The target is a bacterial HD domain-containing protein.

Target sequence: MSAVVDHIIELFETKGQEPYGEDVTQAEHALQCAALADREGAGEALVIAALLHDIGHLIEEPDDGFGVHRHDVGGAAFLARHFPEAVVAPVRMHVAAKRYRVAIDPGYAARLSAASTHTLAHQGGPMSPEEVRAFEAEPHLQAALRVREWDDCGKVEGLVVAPVEAYRDRMERLLSA

Starting minibinder sequence: SEEEILELWLKLKELIKEILKYDFEEISEEKLDKFFDQYIKIRNQIYGLLYKEPFSDFTKEEFFKKLKEYKKAINQ

The predicted pose of the binder on its target:
């Protein structure tokens, strides 16, 4: 019974009802990603990382007049106050994982959605060789790549998935205590 | 610019989709070479805009190995 878990659920039920592309809502996308993680038998931390990877889109963005807020940065900053690195790192890294995949895997270009392809340029494009080496040295590399995979797949119109409330107990267990 | 990078990336995506239509065991080595050269040309334009230098570590063999892996994955 944490205020932050109540807040996350409220965000899914309110801001989460806004569109994610044309076919699903923000909440539906997130819930599909969590469902894919669950179906693969991923641990609780990684399931919750998949659930919350786009939380930055649901959080009100501060406007300082000088830059565009990045959802991976803002989402990870919010989560870092409450969750361990096992949850936070894959969220922080999931845009970088896209940039990595496009740099090292030519087949990945065919897999990216139109929306993800369009945002790639705003997010810095494919990684440089130096960025690739640094990303490959990250201890959470494999977790980030798995979350990115679910992110790319989690946009099926009409797919029935568990509601956000089904993840309450897992989120509560993962809170930094 | 971001618009130039997006345009080049879209060209690269369409090139990959075209290449994936072929059985790599059935087309000529000359055609495989031309596909790889087209891919590298567009990729070098993107990296030139982003980093002022080409990306040099991608071989023809690695390129088609990755595409074969992708084709296997989508056929499951």
């Amino acid at each position: 019974m944490s205020a932050v878990v109540d807040h996350i659920i409220e965000l899914f039920e309110t801001k989460g009802q806004e569109p994610y592309g044309e076919d699903v809502t923000q909440a539906e996308h997130a819930l599909q990603c969590a469902a894919l993680a669950d179906r693969e038998g991923a641990g609780e931390a990684l399931v919750i990382a998949a659930l919350l990877h786009d939380i930055g889109h649901l959080i009100e963005e501060p406007d300082d007049g000088f830059g565009v807020h990045r959802h991976d940065v803002g989402g990870a900053a919010f989560l870092a106050r409450h969750f361990p690195e096992a949850v936070v790192a894959p969220v922080r890294m999931h845009v970088a994982a896209k940039r990595y995949r496009v740099a090292i895997d030519p087949g990945y270009a065919a897999r990216l959605s139109a929306a993800s392809t369009h945002t790639l340029a705003h997010q810095g494009g494919p990684m440089s060789p130096e960025e690739v080496r640094a990303f490959e040295a990250e201890p959470h590399l494999q977790a980030a790549l798995r979350v990115r995979e679910w992110d790319d797949c989690g946009k099926v119109e009409g797919l029935v998935v568990a509601p956000v409330e089904a993840y309450r107990d897992r989120m509560e267990r993962l809170l930094s205590a | 610019s971001e618009e130039e990078i997006l345009e080049l990336w879209l060209k690269l995506k369409e090139l990959i989709k075209e290449i994936l239509k072929y059985d790599f065991e059935e087309i000529s080595e000359e055609k495989l070479d031309k596909f790889f050269d087209q891919y590298i040309k567009i990729r070098n334009q993107i990296y030139g805009l982003l980093y002022k230098e080409p990306f040099s570590d991608f071989t023809k063999e690695e390129f088609f190995k990755k595409l074969k892996e992708y084709k296997k994955a989508i056929n499951q």

All structures and binding effects described here are computed predictions, and none has been measured.

The first trial checks W9L/I16M/R43Y in silico, and the result looks like an upgrade. In binder helix 1, the smaller L9 keeps the tryptophan's contact with target L120 and adds A121, but gives up V102, A109 and P126. Binder M16 settles against target P106 and A110, which isoleucine only grazes. In helix 2, Y43 retains the arginine's hydrogen bond to the backbone of target A103 and also bonds to that of V102. Binder L6, L10 and L12 gain contacts too, suggesting that helix 1 seats more evenly, although no single mutation can take the credit. All three are carried forward in the incumbent, the best design so far.

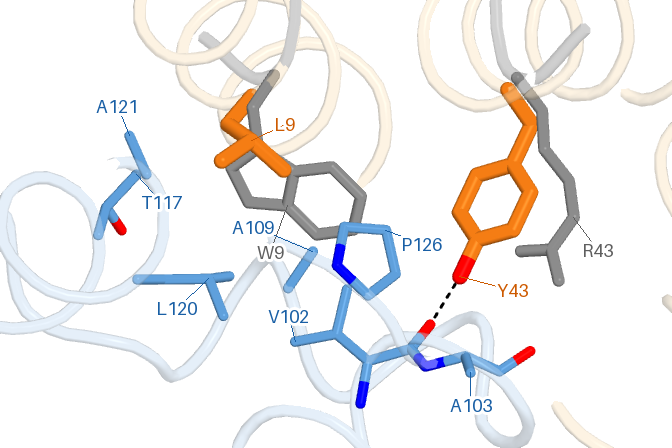
W9L and R43Y are shown near target V102, A103, L120 and A121, with old side chains in gray, new ones in orange and target residues in blue. Each close-up shows one of several predicted models, with close polar atoms joined by dashes; some don't hold up in repeat predictions, and the text doesn't count them.

The second trial introduces D57I, and its predicted outcome is, in a word, better. The aspartate, in the loop between binder helices 2 and 3, has no lasting contact with the target, whereas isoleucine rests against target P129. Covering the proline ring with a nonpolar side chain plausibly accounts for the gain. Binder K66 also gains contact with target I104, while M16 leaves target A110 and Y43 loses its bond to target A103. D57I joins the incumbent.

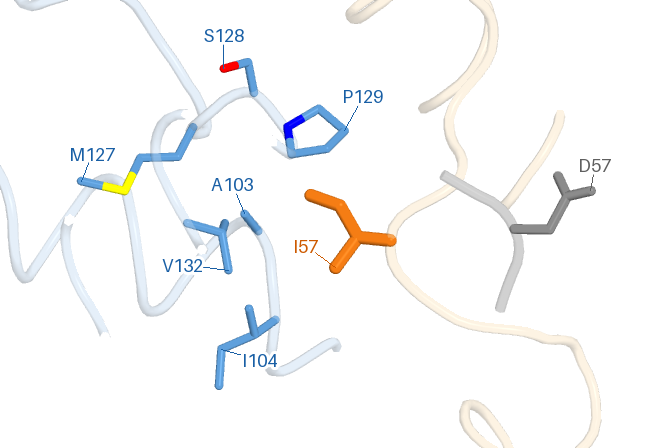
D57I is shown near target S128, P129 and V132, with the old binder laid onto the new pose.

In the third trial, the expected effect of K13W on affinity is strongly detrimental. The lysine, in binder helix 1, lies along target A109 and hydrogen-bonds to the backbone of A110 and L112. Tryptophan merely leans on target A110, and neighbouring binder L12 and K17 lose contacts. The site appears to suit a flexible chain whose amino group can reach backbone carbonyls, so K13 stays.

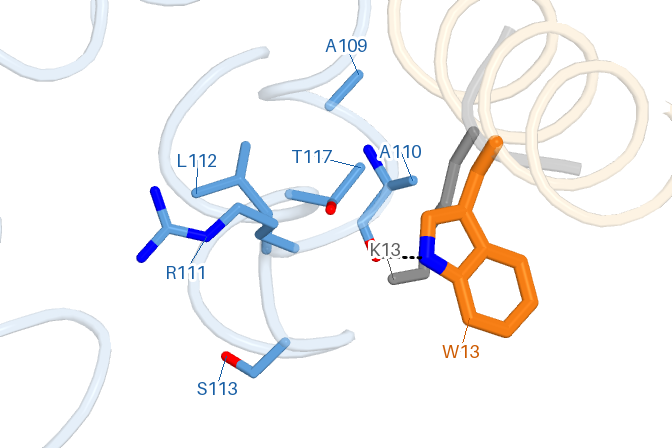
K13W is shown beside target A109, A110 and L112.

As far as predicted binding goes, F63P in the fourth trial is detrimental. Both residues touch target P106 from binder helix 3, and the other changes amount to a reshuffling along helix 1, so the contacts offer no clear explanation. Proline may disturb the helix, since it lacks a backbone amide hydrogen, or leave a gap where the aromatic ring sits.

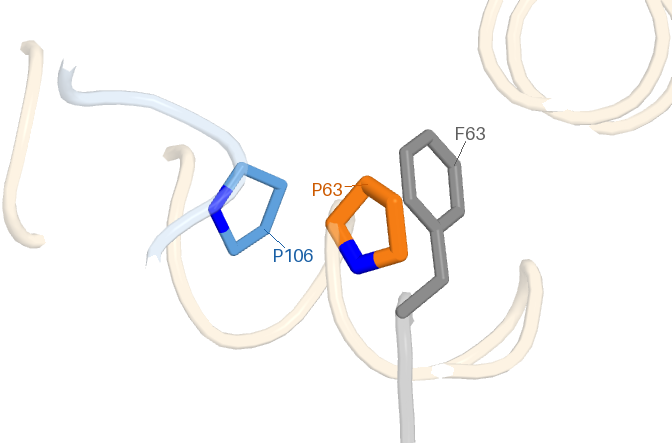
F63P is shown against target P106.

When introduced into the incumbent in the fifth trial, E2D/Y39L/Y43L is predicted to impair binding severely. In the incumbent, E2 of helix 1 hydrogen-bonds to target H122. From helix 2, Y39 meets target P106, and Y43 covers target P126 while bonding to the V102 backbone. The variant cannot be placed reliably on the target, leaving its contacts unknown. Loss of the tyrosines is a plausible cause, as leucine has neither their reach nor their hydroxyl.

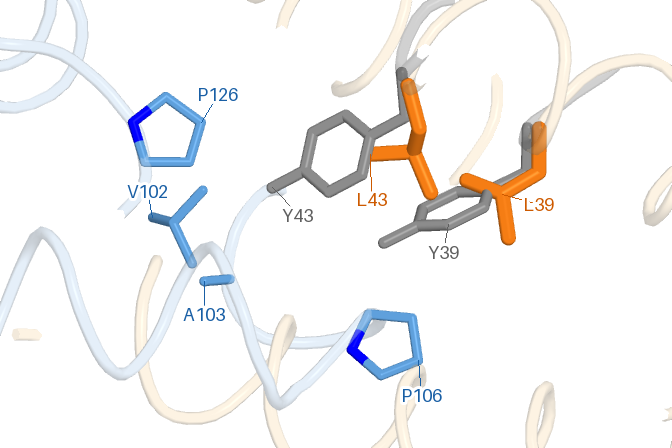
Y43L and Y39L are shown near target V102, P106 and P126, with the variant laid onto the incumbent's pose.

Checked in silico in the sixth trial, K13W/L50Y/Y51L looks like a major downgrade, again without a dependable binding geometry. In the incumbent's helix 2, L50 touches target P126, while Y51 hydrogen-bonds to the side chains of target R99 and E131 and the backbone of P126 and S128. A leucine side chain can form none of these bonds. However, K13W is very damaging alone, so the cost of the helix 2 mutations cannot be separated out.

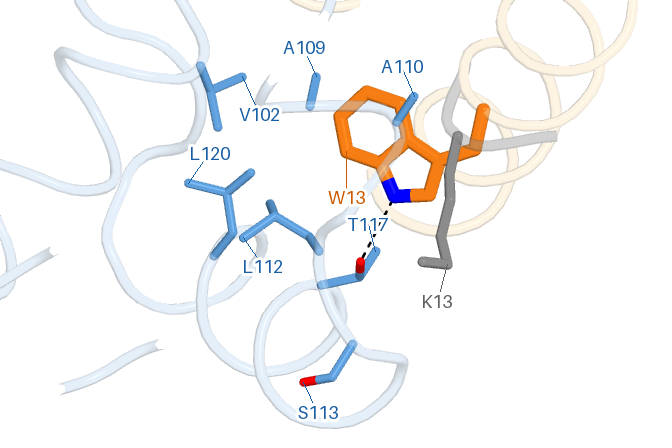
K13W is shown among target A109, A110, L112 and T117.

The seventh trial, L10E, is best summed up as neutral in the prediction. Leucine in binder helix 1 rests on target T117, which glutamate only brushes. Binder K13 gains a hydrogen bond to target T117 and loses one to A110, while binder L12 and M16 shed contacts. The leucine's contact seems dispensable, perhaps because it lies at the rim, where a charge can remain solvated. The incumbent keeps L10.

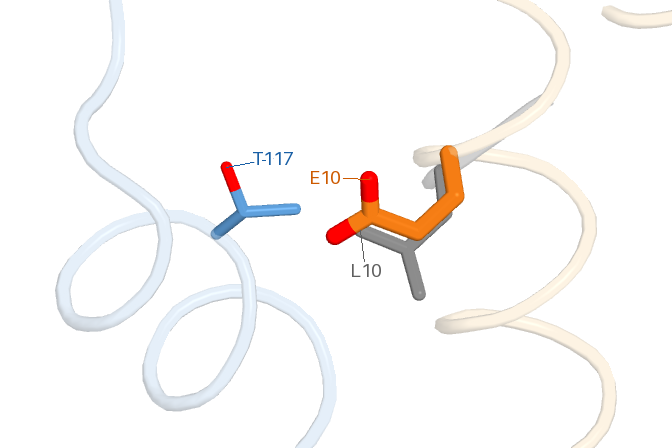
L10E is shown next to target T117.

The computed effect of E2D/Y51M/Y70F on affinity, in the eighth trial, is detrimental. Binder D2 preserves the hydrogen bond to target H122, and F70 in helix 3 still lies against target G107 and R111, adding Y108. M51, by contrast, makes no persistent contact, so the tyrosine's whole polar network disappears. That loss is the likeliest cause, although the trial does not isolate it.

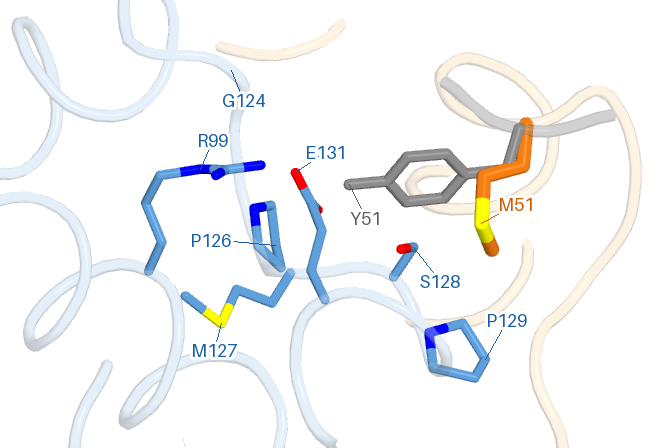
Y51M is shown with target R99, P126, S128 and E131.

For modelled binding to the target, L67F in the ninth trial is unfavorable. Leucine in binder helix 3 sits against target P106, whereas the larger phenylalanine hardly meets it. Binder K66 also loses its packing against target I104, and L10 parts from target T117. The rigid ring probably fits this space poorly, so that added hydrophobic bulk yields less contact.

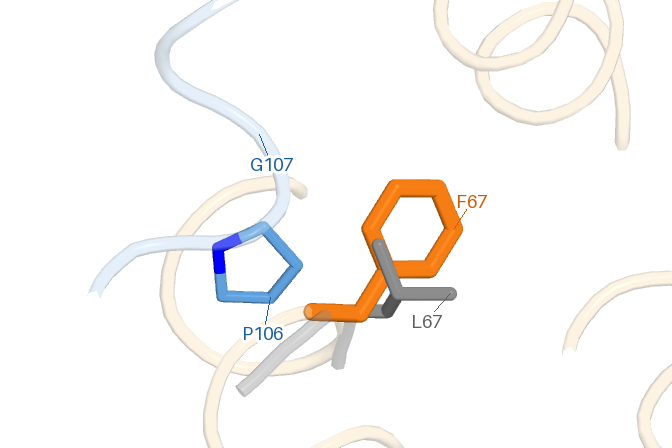
L67F is shown beside target P106 and G107.

Introduced in the tenth trial, L9I/F55L/K66N weakens predicted binding. The binder adopts a different pose: residue 9 in helix 1 moves from target L120 and A121 to Y100, and loop residue 55 goes from skimming target A103 to meeting L36, C153 and V156. In helix 3, N66 touches target A110, replacing the lysine's backbone bond to I104 and its contacts with I104 and P106. Because the whole binder moves, these new contacts say little about the individual mutations.

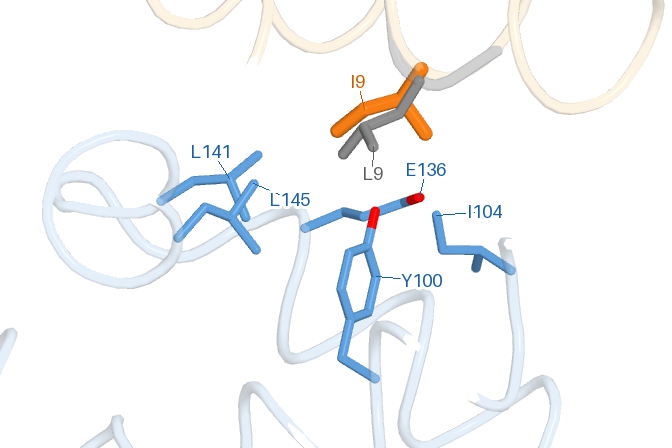
L9I is shown near target Y100, I104 and L141, with the old binder laid onto the new pose.

The eleventh trial evaluates L6A/Y51F/F58L computationally, and it appears to be a downgrade. In binder helix 1, A6 keeps target H118 but no longer reaches T117 or A121, and in the loop L58 keeps target P106 but loses I104. Binder F51 still touches target S128, yet without the hydroxyl it makes none of the tyrosine's hydrogen bonds. Each mutation thins a different part of the interface, and any of them may contribute.

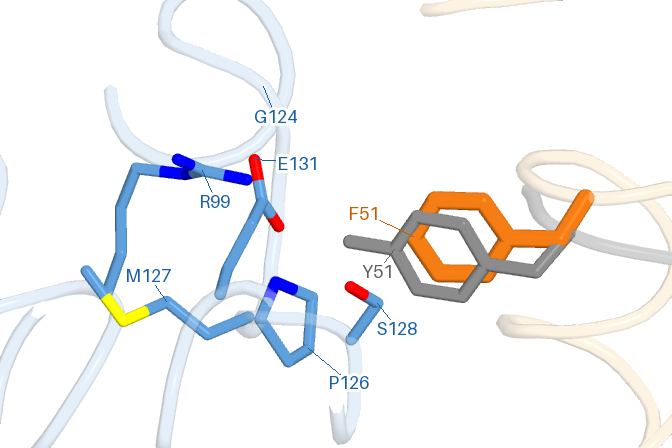
Y51F is shown with target R99, M127, S128 and E131.

In a word, the prediction for F58W in the twelfth trial is neutral. Tryptophan in the binder loop preserves the phenylalanine's contacts with target I104 and P106 and adds a hydrogen bond to the A103 backbone. Helix 1 meanwhile gains some contacts and loses others. The position evidently has room for a larger aromatic ring, but the extra bond brings no clear advantage, and F58 is retained.

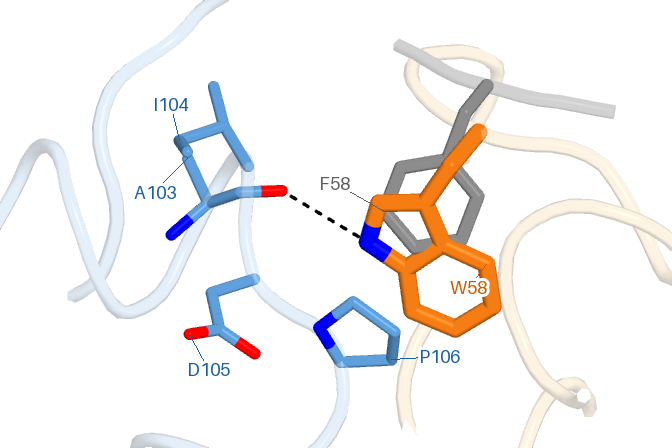
F58W is shown against target A103, I104 and P106.

In the thirteenth trial, the effect of K13F/Y47V/Y70N on affinity is predicted to be highly detrimental. Binder F13 spreads over target V102, A109, L112, T117 and L120, but forfeits the lysine's backbone bonds. In helix 2, V47 loses the tyrosine's hold on target P126 and M127, including a backbone bond to the latter. Binder N70 exchanges contact with target R111 for a hydrogen bond to D105. Binder Y43 and Y51 also lose bonds, to target V102 and R99 respectively. Broader nonpolar contact at position 13 apparently cannot offset these combined losses.

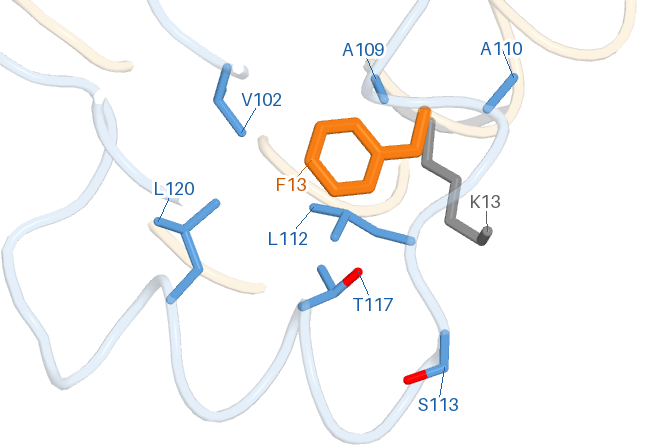
K13F is shown among target V102, A109, L112, T117 and L120.

As far as computed binding is concerned, E2H/L9E/Y70W in the fourteenth trial is very harmful. No trustworthy arrangement of the complex emerges, so only the incumbent's contacts can guide interpretation. Binder L9 lies against target L120 and A121, where a glutamate would probably bury an unpaired charge. The mutations at binder positions 2 and 70, facing target H122 and the G107 region respectively, may add to the damage.

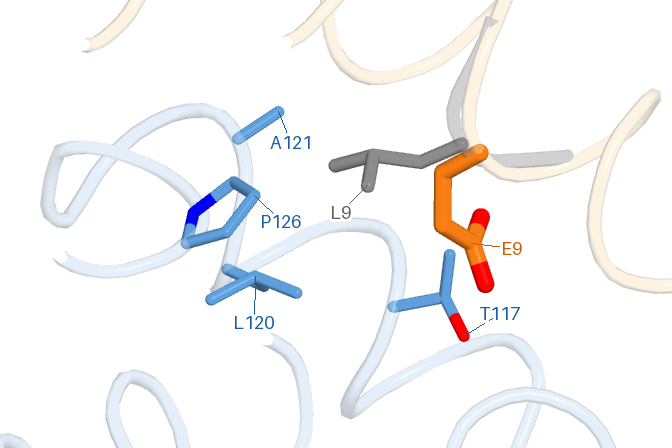
L9E is shown near target L120, A121 and P126, with the variant laid onto the incumbent's pose.

When placed in the binder loop in the fifteenth trial, S56P is expected to impair binding. Proline makes fuller contact with target P129 than serine does, but binder I57 loses its own contact there. Binder M16 regains target A110, and Y43 its bond to target A103, reversing much of the contact change seen with D57I. A stiffer loop may therefore be undoing the benefit of the isoleucine.

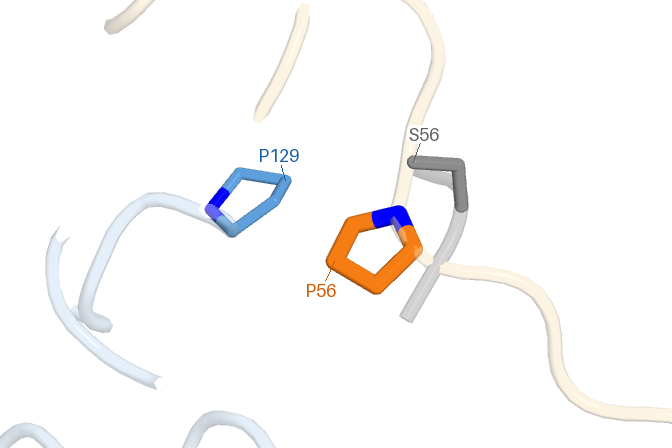
S56P is shown beside target P129.

Examined in silico in the sixteenth trial, F55P/K66T/L67I looks like a large downgrade. Binder loop residue 55 remains marginal to the interface. In helix 3, the short T66 keeps target P106 but loses both the packing and the backbone bond at I104, while I67 has no stable target contact. Both new helical residues are β-branched, which tends to disfavor helices. A loosened helix 3 is thus a reasonable explanation, though the loop proline may share the blame.

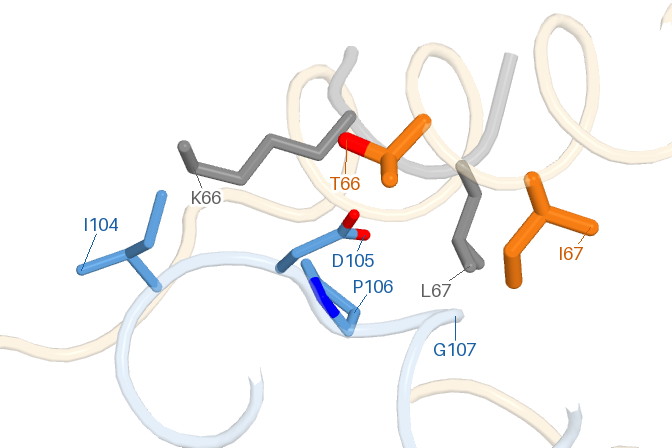
K66T and L67I are shown with target I104, D105, P106 and G107.

The predicted outcome of E2W in the seventeenth trial can be summed up as neutral. Near the start of binder helix 1, tryptophan gives up the glutamate's hydrogen bond to target H122 but lies against both H118 and H122. Either the added packing balances the lost bond, or this position contributes little. The mutation is not adopted.

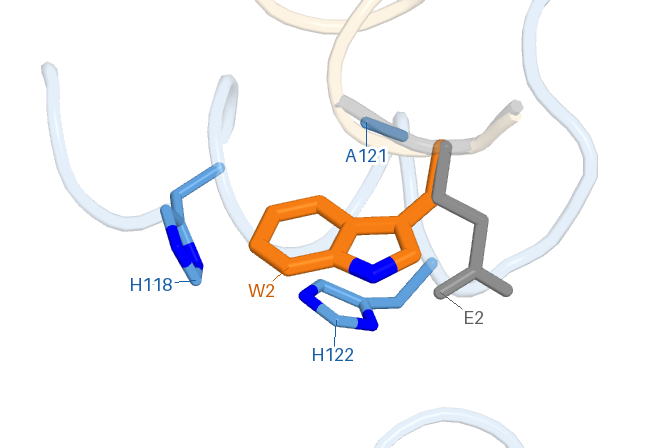
E2W is shown near target H118, A121 and H122.

The best design overall is the incumbent established in the second trial, W9L/I16M/R43Y/D57I. It is predicted to bind far better than the starting design, and its interface is modelled with confidence.

Final sequence: SEEEILELLLKLKELMKEILKYDFEEISEEKLDKFFDQYIKIYNQIYGLLYKEPFSIFTKEEFFKKLKEYKKAINQ

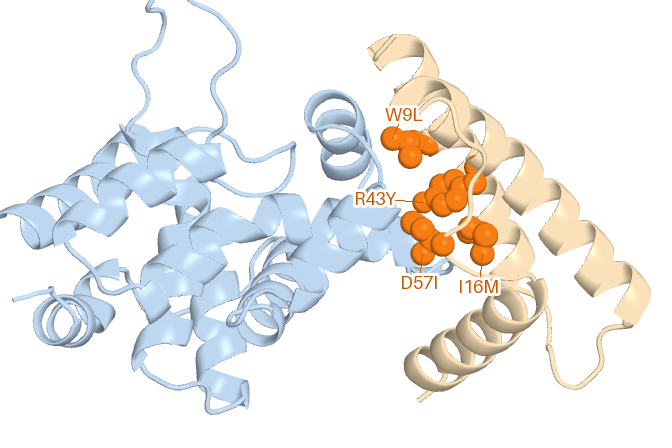
The whole final complex is shown with the target in pale blue, the binder in pale orange and the side chains that differ from the start as orange spheres.

Against this target, the predictions favor a binder that combines fitted nonpolar packing with hydrogen bonds to exposed backbone. In helix 1, they favor leucines at positions 6 and 9 against the target surface from T117 to A121, methionine at 16 against target P106, and lysine at 13 to reach the backbone of target A110 and L112. In helix 2, they favor tyrosines at 43, 47 and 51, whose rings cover target P126 to S128 while their hydroxyls can bond to the backbone and, from position 51, to target R99 and E131. Of these preferences, only that for K13 is isolated by a single mutation.

In the loop, the predictions favor isoleucine at 57 against target P129 and accept either phenylalanine or tryptophan at 58. Around target I104 and P106, they favor binder F63, L67 and, on less direct evidence, Y39 and a long hydrogen-bond donor such as K66. Binder positions 2 and 10 tolerate some change. The changes they disfavor are aromatics at 13, prolines at 56 and 63, phenylalanine at 67 and, judging from combined mutations, a charge at 9 or replacement of the helix 2 tyrosines.